# Design review of a minibinder against an Actinomycetes SnoaL-like protein

Target, the SnoaL-like protein: MTSTVADLMRRNLLDVFNETDPDRRAAAIAEVYAEDVVWHEADRLIHGSQELAARAAELRATTADWTFRPAGPVSALDDLGHLAFAFGPADQPNLSTGMDIARCKDGVIVELYTFVNAPS

Starting binder, 78 residues: SEEEERKEEKKVMQYFLEIAKKILKLKRQIKSGEVKDKKEIEKHKKEIMDFTQKAKSKKSPKYHEDFDELHKFANEVN

Predicted starting complex, target first:
């Protein structure tokens, strides 16, 4: 069973970066990303699903009460996906905004580009 | 037509990826010291922002919010 680009974009946001349970997050990471995924986050270049997992865990530890929410539909065409998002606590759910852009191959994300704006 | 909308969506997705790569390349160049002069940084930011606005002007309004967000990301590079 091969995940669609749209499914991958949703799972990246909701099943990985929103997931607080480390075992469920690890299982999702194994299904969503290539082992050698390249993740461009701000000025960082993160190589591999293991480093991505470490960064996701760090994010959950430092922003535990914040959640990611889609801020529009997934755009998916061929091997490319785009999803705008909001990130914030329950009482300020749109405190930060951003987007993910991904290139996919063989049912996994192989390149991920993440932007997050400072809180408005 | 449906075919025209699919062609536009594909081009929009390609623009998003290209703009993202430009922004993130500049951020890495600043971090590494390859680009460090403030005027040079502002020149590169303007080039990306102008590219983004040009791409936006060619595409339907339903994509404009996303182009505007990328434009903001470019402007915030330092």

The site lay mostly on the target's β-strands. The binder's first helix ran from target Leu77, Asp78 and Leu80, across Tyr113 and Phe115, to His40 and the loop bearing Ala42 and Asp43. Its third helix met target His82, Met99, Phe115 and Asn117. All structures and binding outcomes here were computed, and none was measured. Each variant was compared with the current lead, the best design up to that point, beginning with the starting binder.

1. Lys10→Gln replaced a first-helix lysine that rested against target Leu77 and formed a salt bridge with Asp78. Once it was made, the predicted interaction was undermined, and the starting binder remained the current lead. Glutamine kept the Leu77 contact and hydrogen-bonded to Asp78, while binder Ala20 gained contact with target Tyr113. A neutral hydrogen bond was probably a poor substitute for the charge pair.

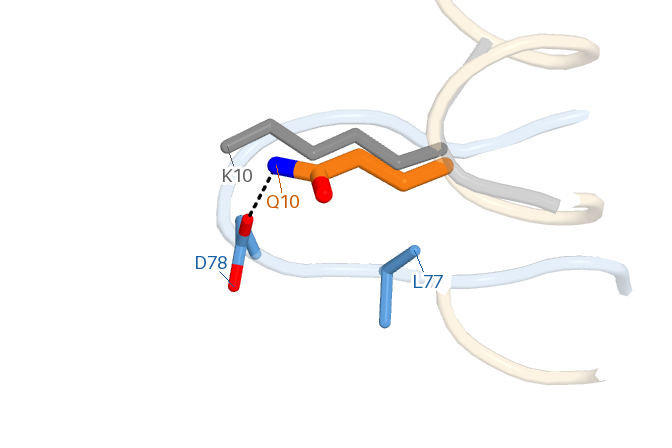
Binder Lys10→Gln beside target Leu77 and Asp78, with the old side chain gray, the new one orange and target residues blue. Throughout, dashed lines are the polar contacts of just the one model drawn; the text goes by what most predictions agree on, which may be fewer bonds.

2. Lys27→His altered a residue farther along that helix, lying against target Ala42 and Asp43. Under this replacement, predicted affinity held about steady, and it was not kept. Histidine touched only Ala42, but binder Lys31 gained a hydrogen bond to the target's Asp43 backbone, which may have offset the loss.

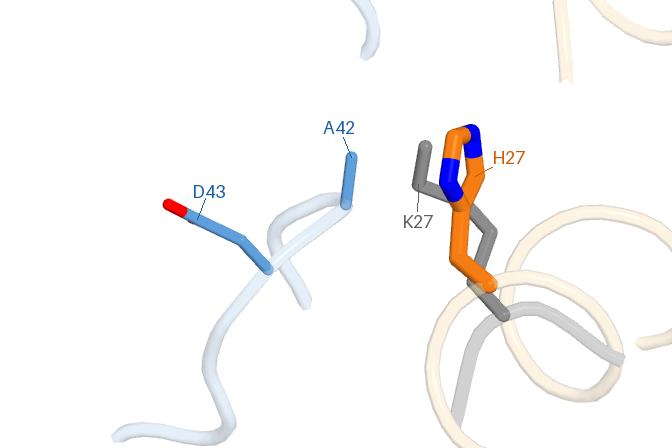
Binder Lys27→His with target Ala42 and Asp43.

3. Met13→Leu changed a first-helix residue seated among target Ser75, Leu80, Gly81 and His82. Introducing it gave a large improvement in predicted binding, and this variant became the current lead. Leucine kept those neighbours and also reached Ala76 and Leu77. Binder Glu9 gained a hydrogen bond to the target's Ala76 backbone, although the third helix lost contacts with target Thr97 and Met99. Branched and less flexible than methionine, leucine probably fitted this largely nonpolar patch more snugly.

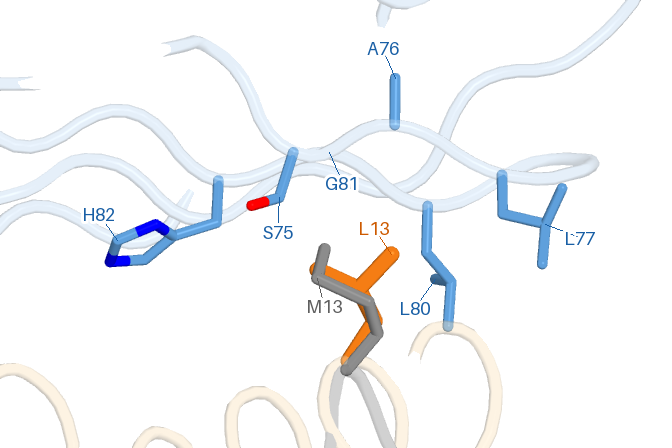
Binder Met13→Leu among target Ser75, Ala76, Leu77, Leu80, Gly81 and His82.

4. Leu13→Gln put an amide in place of the leucine that spanned the patch from target Ser75 to His82. The replacement was expected to weaken binding greatly, so leucine stayed. Glutamine hydrogen-bonded to the target's Leu77 backbone but nestled only against Leu80, and binder Glu9 and Lys10 lost contacts nearby. The hydrogen bond apparently could not repay the loss of hydrophobic packing.

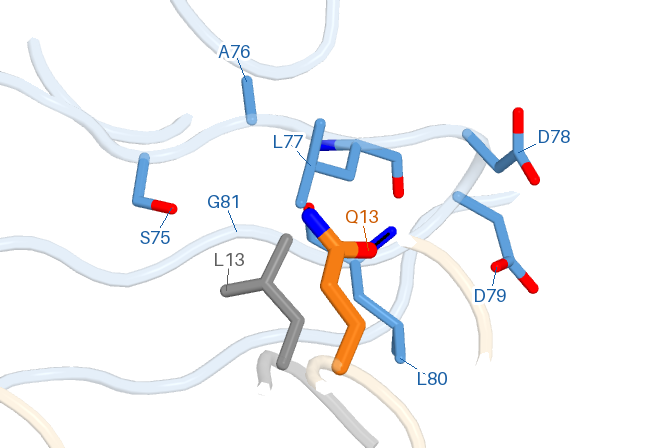
Binder Leu13→Gln with target residues Ser75 through Gly81.

5. Arg6→Lys exchanged positive residues early in the first helix, where arginine only grazed target Leu77. Given this replacement, the binder was predicted to bind much as before, and the current lead stood. Lysine was just as peripheral, which likely explained the indifference.

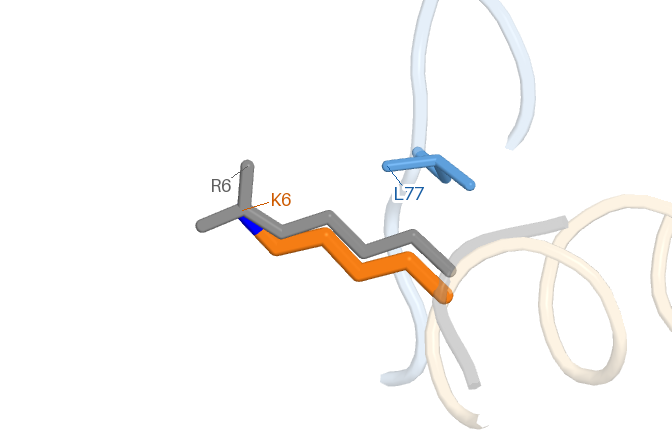
Binder Arg6→Lys near target Leu77.

6. Glu9→Leu replaced the glutamate that hydrogen-bonded to the backbone of target Ala76. Once it was made, the modelled interaction was strengthened, and Leu9 joined Leu13 in the current lead. The new leucine lay against target Leu77, as did binder Arg6, while binder Leu13 lost touch with target Gly81 and His82. Covering the hydrophobic Leu77 side chain seemed to be worth more than a hydrogen bond for which water could compete.

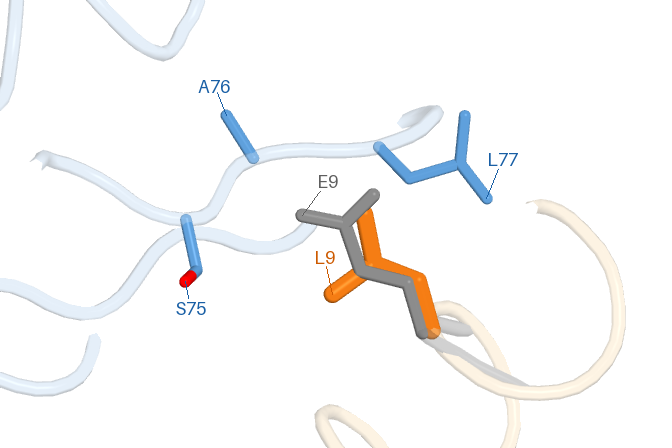
Binder Glu9→Leu beside target Ser75, Ala76 and Leu77.

7. Lys21→Ile changed a residue midway along the first helix that touched target Tyr113 and sat near the similarly charged Arg103. Under this replacement, computed affinity stayed roughly level, and lysine was retained. Isoleucine kept the Tyr113 contact and removed the positive charge, suggesting that any repulsion had cost little.

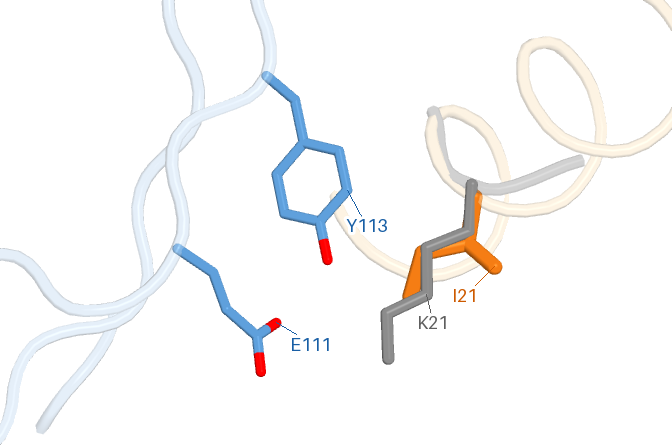
Binder Lys21→Ile with target Glu111 and Tyr113.

8. Asp66→His replaced a third-helix aspartate that leaned on target His82. Introducing it brought no clear shift in predicted binding, and it was set aside. Histidine met the same partner, and binder Glu69 gained contact with target Met99. The negative charge at position 66 appeared dispensable.

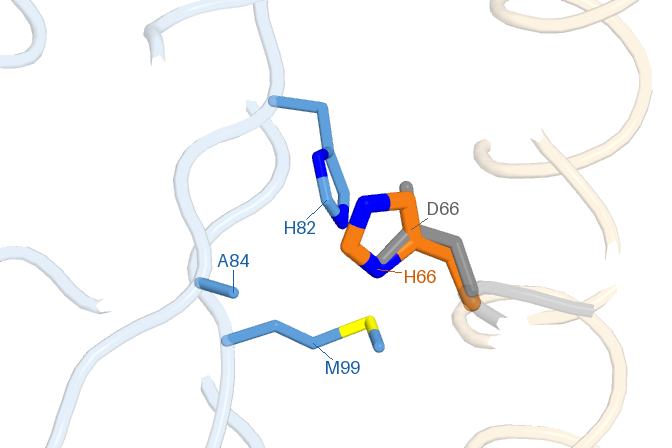
Binder Asp66→His near target His82, Ala84 and Met99.

9. Leu24→Tyr changed a first-helix residue in contact with target His40, Ala42, Tyr113 and Phe115. It was expected to improve binding and was carried into the current lead. Tyrosine lay against His40, Glu41, Tyr113 and Phe115 and hydrogen-bonded to the backbones of Ala42 and Thr114. Binder Lys27 also bonded to the Ala42 backbone, and binder Glu69 and Leu70 reached target Met99 and Ile101, respectively. The ring probably suited its aromatic surroundings while placing a hydroxyl where backbone groups could use it.

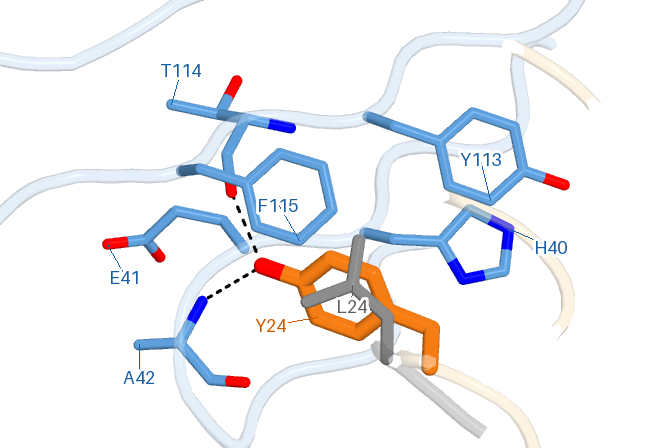
Binder Leu24→Tyr among target His40, Glu41, Ala42, Tyr113, Thr114 and Phe115.

10. Ile23→Thr put a smaller, more polar side chain where isoleucine touched target Phe115. With this replacement, the binder was predicted to bind about equally well, and isoleucine stayed. Threonine still met Phe115, perhaps because it shares isoleucine's β-branched shape.

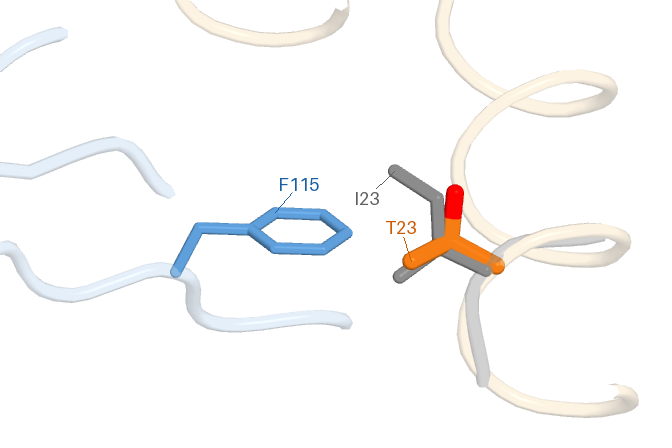
Binder Ile23→Thr beside target Phe115.

11. Arg6→Glu reversed the charge of a residue that only brushed target Leu77 in the current lead. Once it was made, the predicted interaction was essentially preserved, and arginine was retained. Glutamate's contact was equally faint, so charge seemed unimportant at this edge, even with target Asp78 in the vicinity.

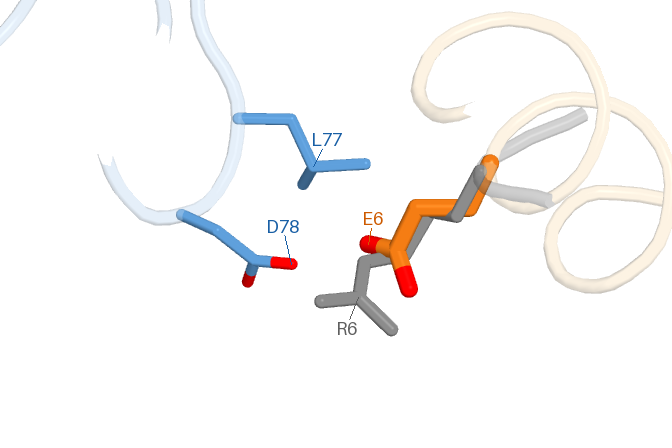
Binder Arg6→Glu near target Leu77 and Asp78.

12. Asp66→Val placed a hydrophobic residue where aspartate met target His82. Under this replacement, modelled affinity held about steady, leaving the current lead in place. Valine touched both His82 and Met99. Elsewhere, binder Gln14 reached target Leu80, and binder Lys21 formed a salt bridge with target Glu111. Why these additions brought no benefit was unclear.

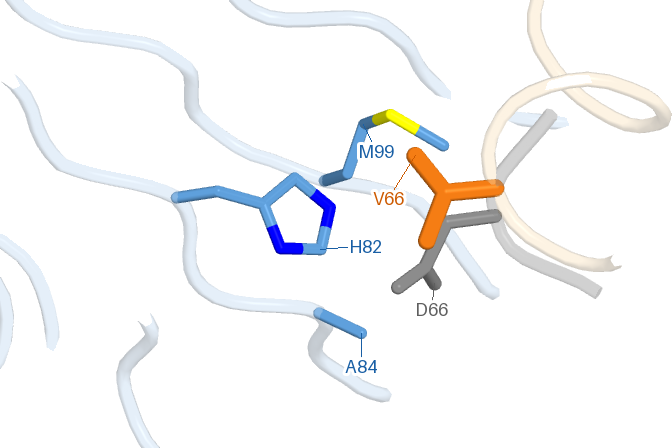
Binder Asp66→Val with target His82, Ala84 and Met99.

13. Lys21→Gln neutralized the lysine lying along target Tyr113. Introducing it produced no appreciable change in computed binding, and it was not adopted. Glutamine kept that contact and hydrogen-bonded to target Glu111. Lysine, isoleucine and glutamine all offered Tyr113 some aliphatic surface, which may have been all this position needed.

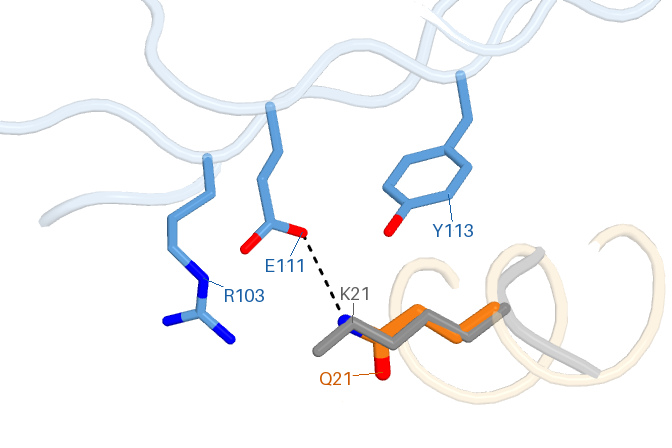
Binder Lys21→Gln near target Arg103, Glu111 and Tyr113.

14. Phe73→Trp enlarged a third-helix ring that rested on target Phe115, Val116 and Asn117. It was expected to leave binding much as it was, and phenylalanine stayed. Tryptophan touched Gly98, Met99, Phe115 and Asn117, hydrogen-bonding to the last. Among other shifts, binder Asp66 traded target His82 for Met99, and binder Glu69 and Leu70 lost contacts. The larger ring's gains may have come at its neighbours' expense.

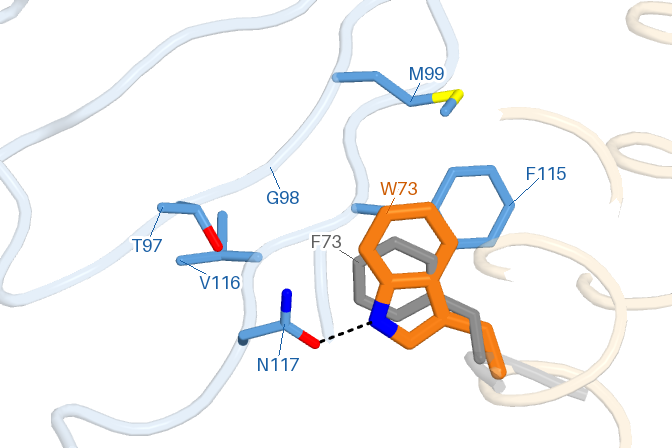
Binder Phe73→Trp with target Thr97 through Met99 and Phe115 through Asn117.

15. Leu17→Phe put a ring in place of a first-helix leucine touching target Ile101 and Tyr113. Given this replacement, the binder was predicted to bind little differently, so the current lead was unchanged. Phenylalanine kept both partners and extended to Leu80, Arg103 and Glu111. Leucine presumably covered the useful hydrophobic surface already.

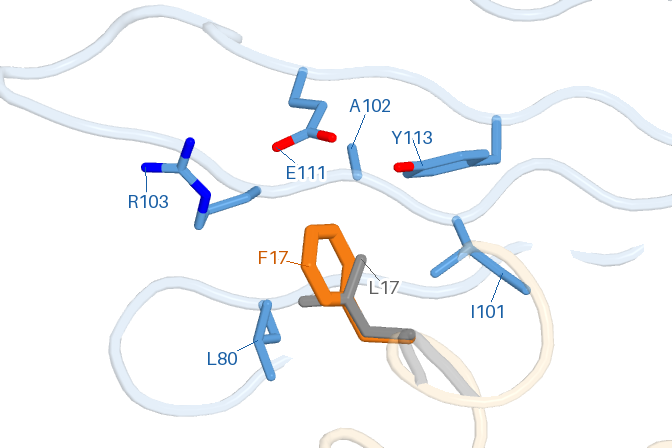
Binder Leu17→Phe among target Leu80, Ile101, Arg103, Glu111 and Tyr113.

16. Lys59→Ala shortened a binder loop residue that had no persistent contact with the target. Once it was made, the computed interaction remained comparable to the current lead's, and lysine was kept. Alanine likewise found no partner, as might be expected away from the interface. The salt bridge between binder Lys21 and target Glu111 appeared again without evident benefit.

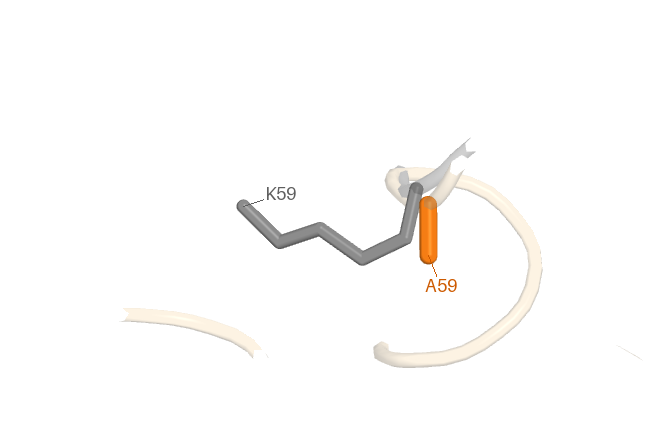
Binder Lys59→Ala, with no target residue near enough to be drawn.

17. Ala20→Leu added bulk where a first-helix methyl group faced target Tyr113 and Phe115. Under this replacement, predicted affinity went down, and alanine stayed. Leucine kept those contacts and added Ile101, and the third helix gained contacts too. However, binder Leu13 lost target Ser75, Ala76 and Leu77 while picking up His82. The larger side chain may have wedged the helix out of its preferred seating.

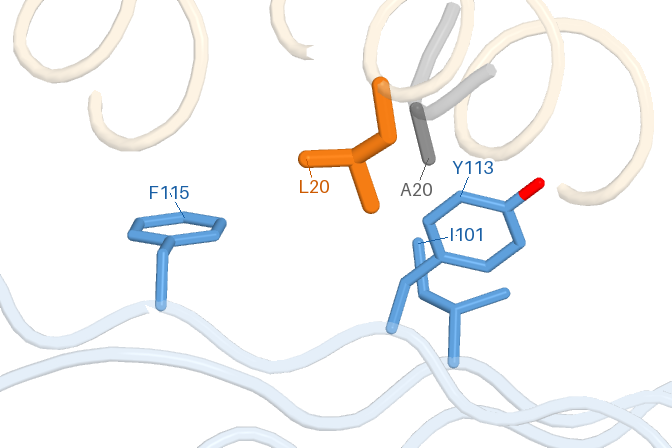
Binder Ala20→Leu with target Ile101, Tyr113 and Phe115.

18. Leu13→Lys placed a charge where leucine met target Ser75, Ala76, Leu77 and Leu80. Introducing it caused a steep decline in predicted binding, and it was dropped. Lysine hydrogen-bonded to Ser75 and touched Leu80 and His82, but lost Ala76 and Leu77. A new salt bridge from binder Arg6 to target Asp78 did not rescue it. As with glutamine, the likely cost was putting a polar group on a patch better suited to hydrocarbon.

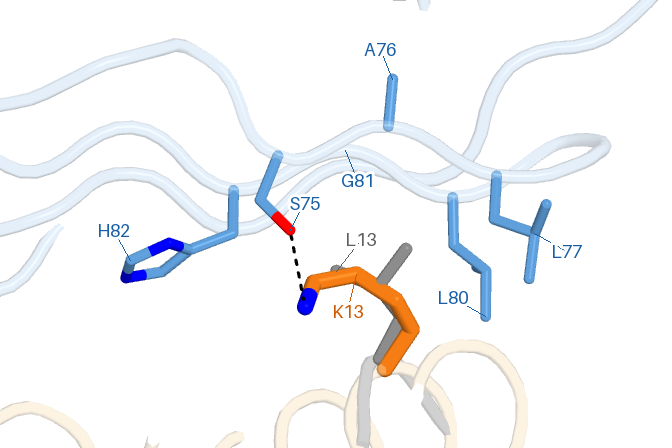
Binder Leu13→Lys among target Ser75, Ala76, Leu77, Leu80, Gly81 and His82.

19. Lys72→Ser shortened a third-helix residue that hydrogen-bonded to target Asn117. It was expected to leave binding about the same and was not carried forward. Serine made no lasting contact with the target, suggesting that the flexible lysine's hydrogen bond had contributed little.

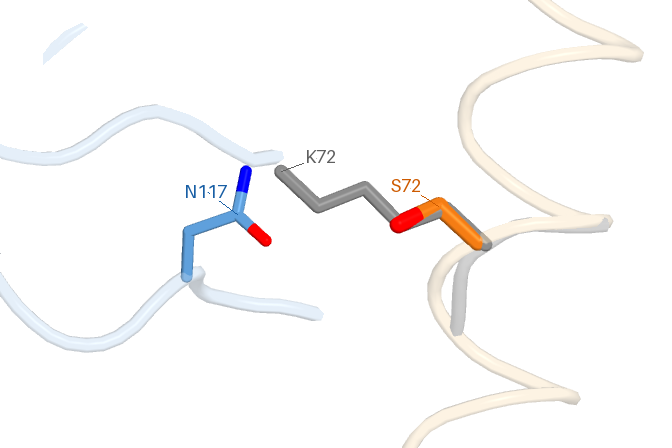
Binder Lys72→Ser near target Asn117.

The best design overall was variant 9, which combined Met13→Leu, Glu9→Leu and Leu24→Tyr. It was predicted to bind far better than the starting binder, and its interface was modelled with confidence.

Final binder: SEEEERKELKKVLQYFLEIAKKIYKLKRQIKSGEVKDKKEIEKHKKEIMDFTQKAKSKKSPKYHEDFDELHKFANEVN

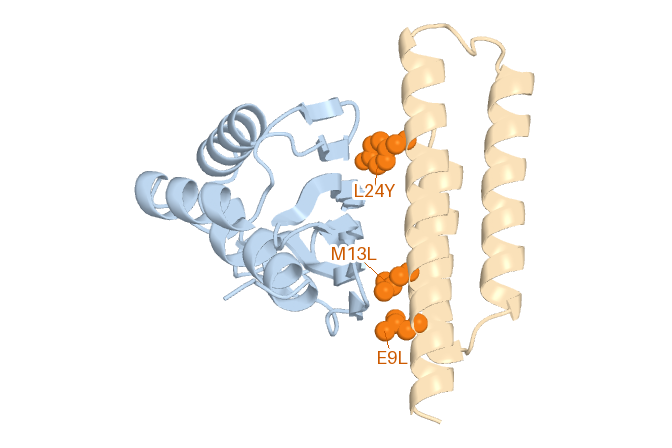
The whole final complex, with the target pale blue, the binder pale orange and the side chains that differ from the start as orange spheres.

The predictions favored a first helix held at both ends of the site. Around target Leu77 and Leu80, they preferred leucine at binder position 13 above all, supported by leucine at 9 and by a lysine at 10 to pair with target Asp78. At the other end, they preferred tyrosine at binder position 24, with its ring among target His40, Tyr113 and Phe115 and its hydroxyl within reach of the backbone. Between these anchors, a small alanine at binder position 20 suited the target's aromatic surface.

Binder positions 17 and 73 accepted larger aromatic residues without predicted gain, and positions 6, 21, 23, 27, 59, 66 and 72 tolerated the replacements tried. Binder Phe16, Arg28, Lys31, Glu69 and Leu70 also contacted the target but were never varied, so their preferences remained unknown. The predictions argued against a polar or charged residue at 13, added bulk at 20 and loss of the positive charge at 10, and they often gave no reward for extra contacts alone.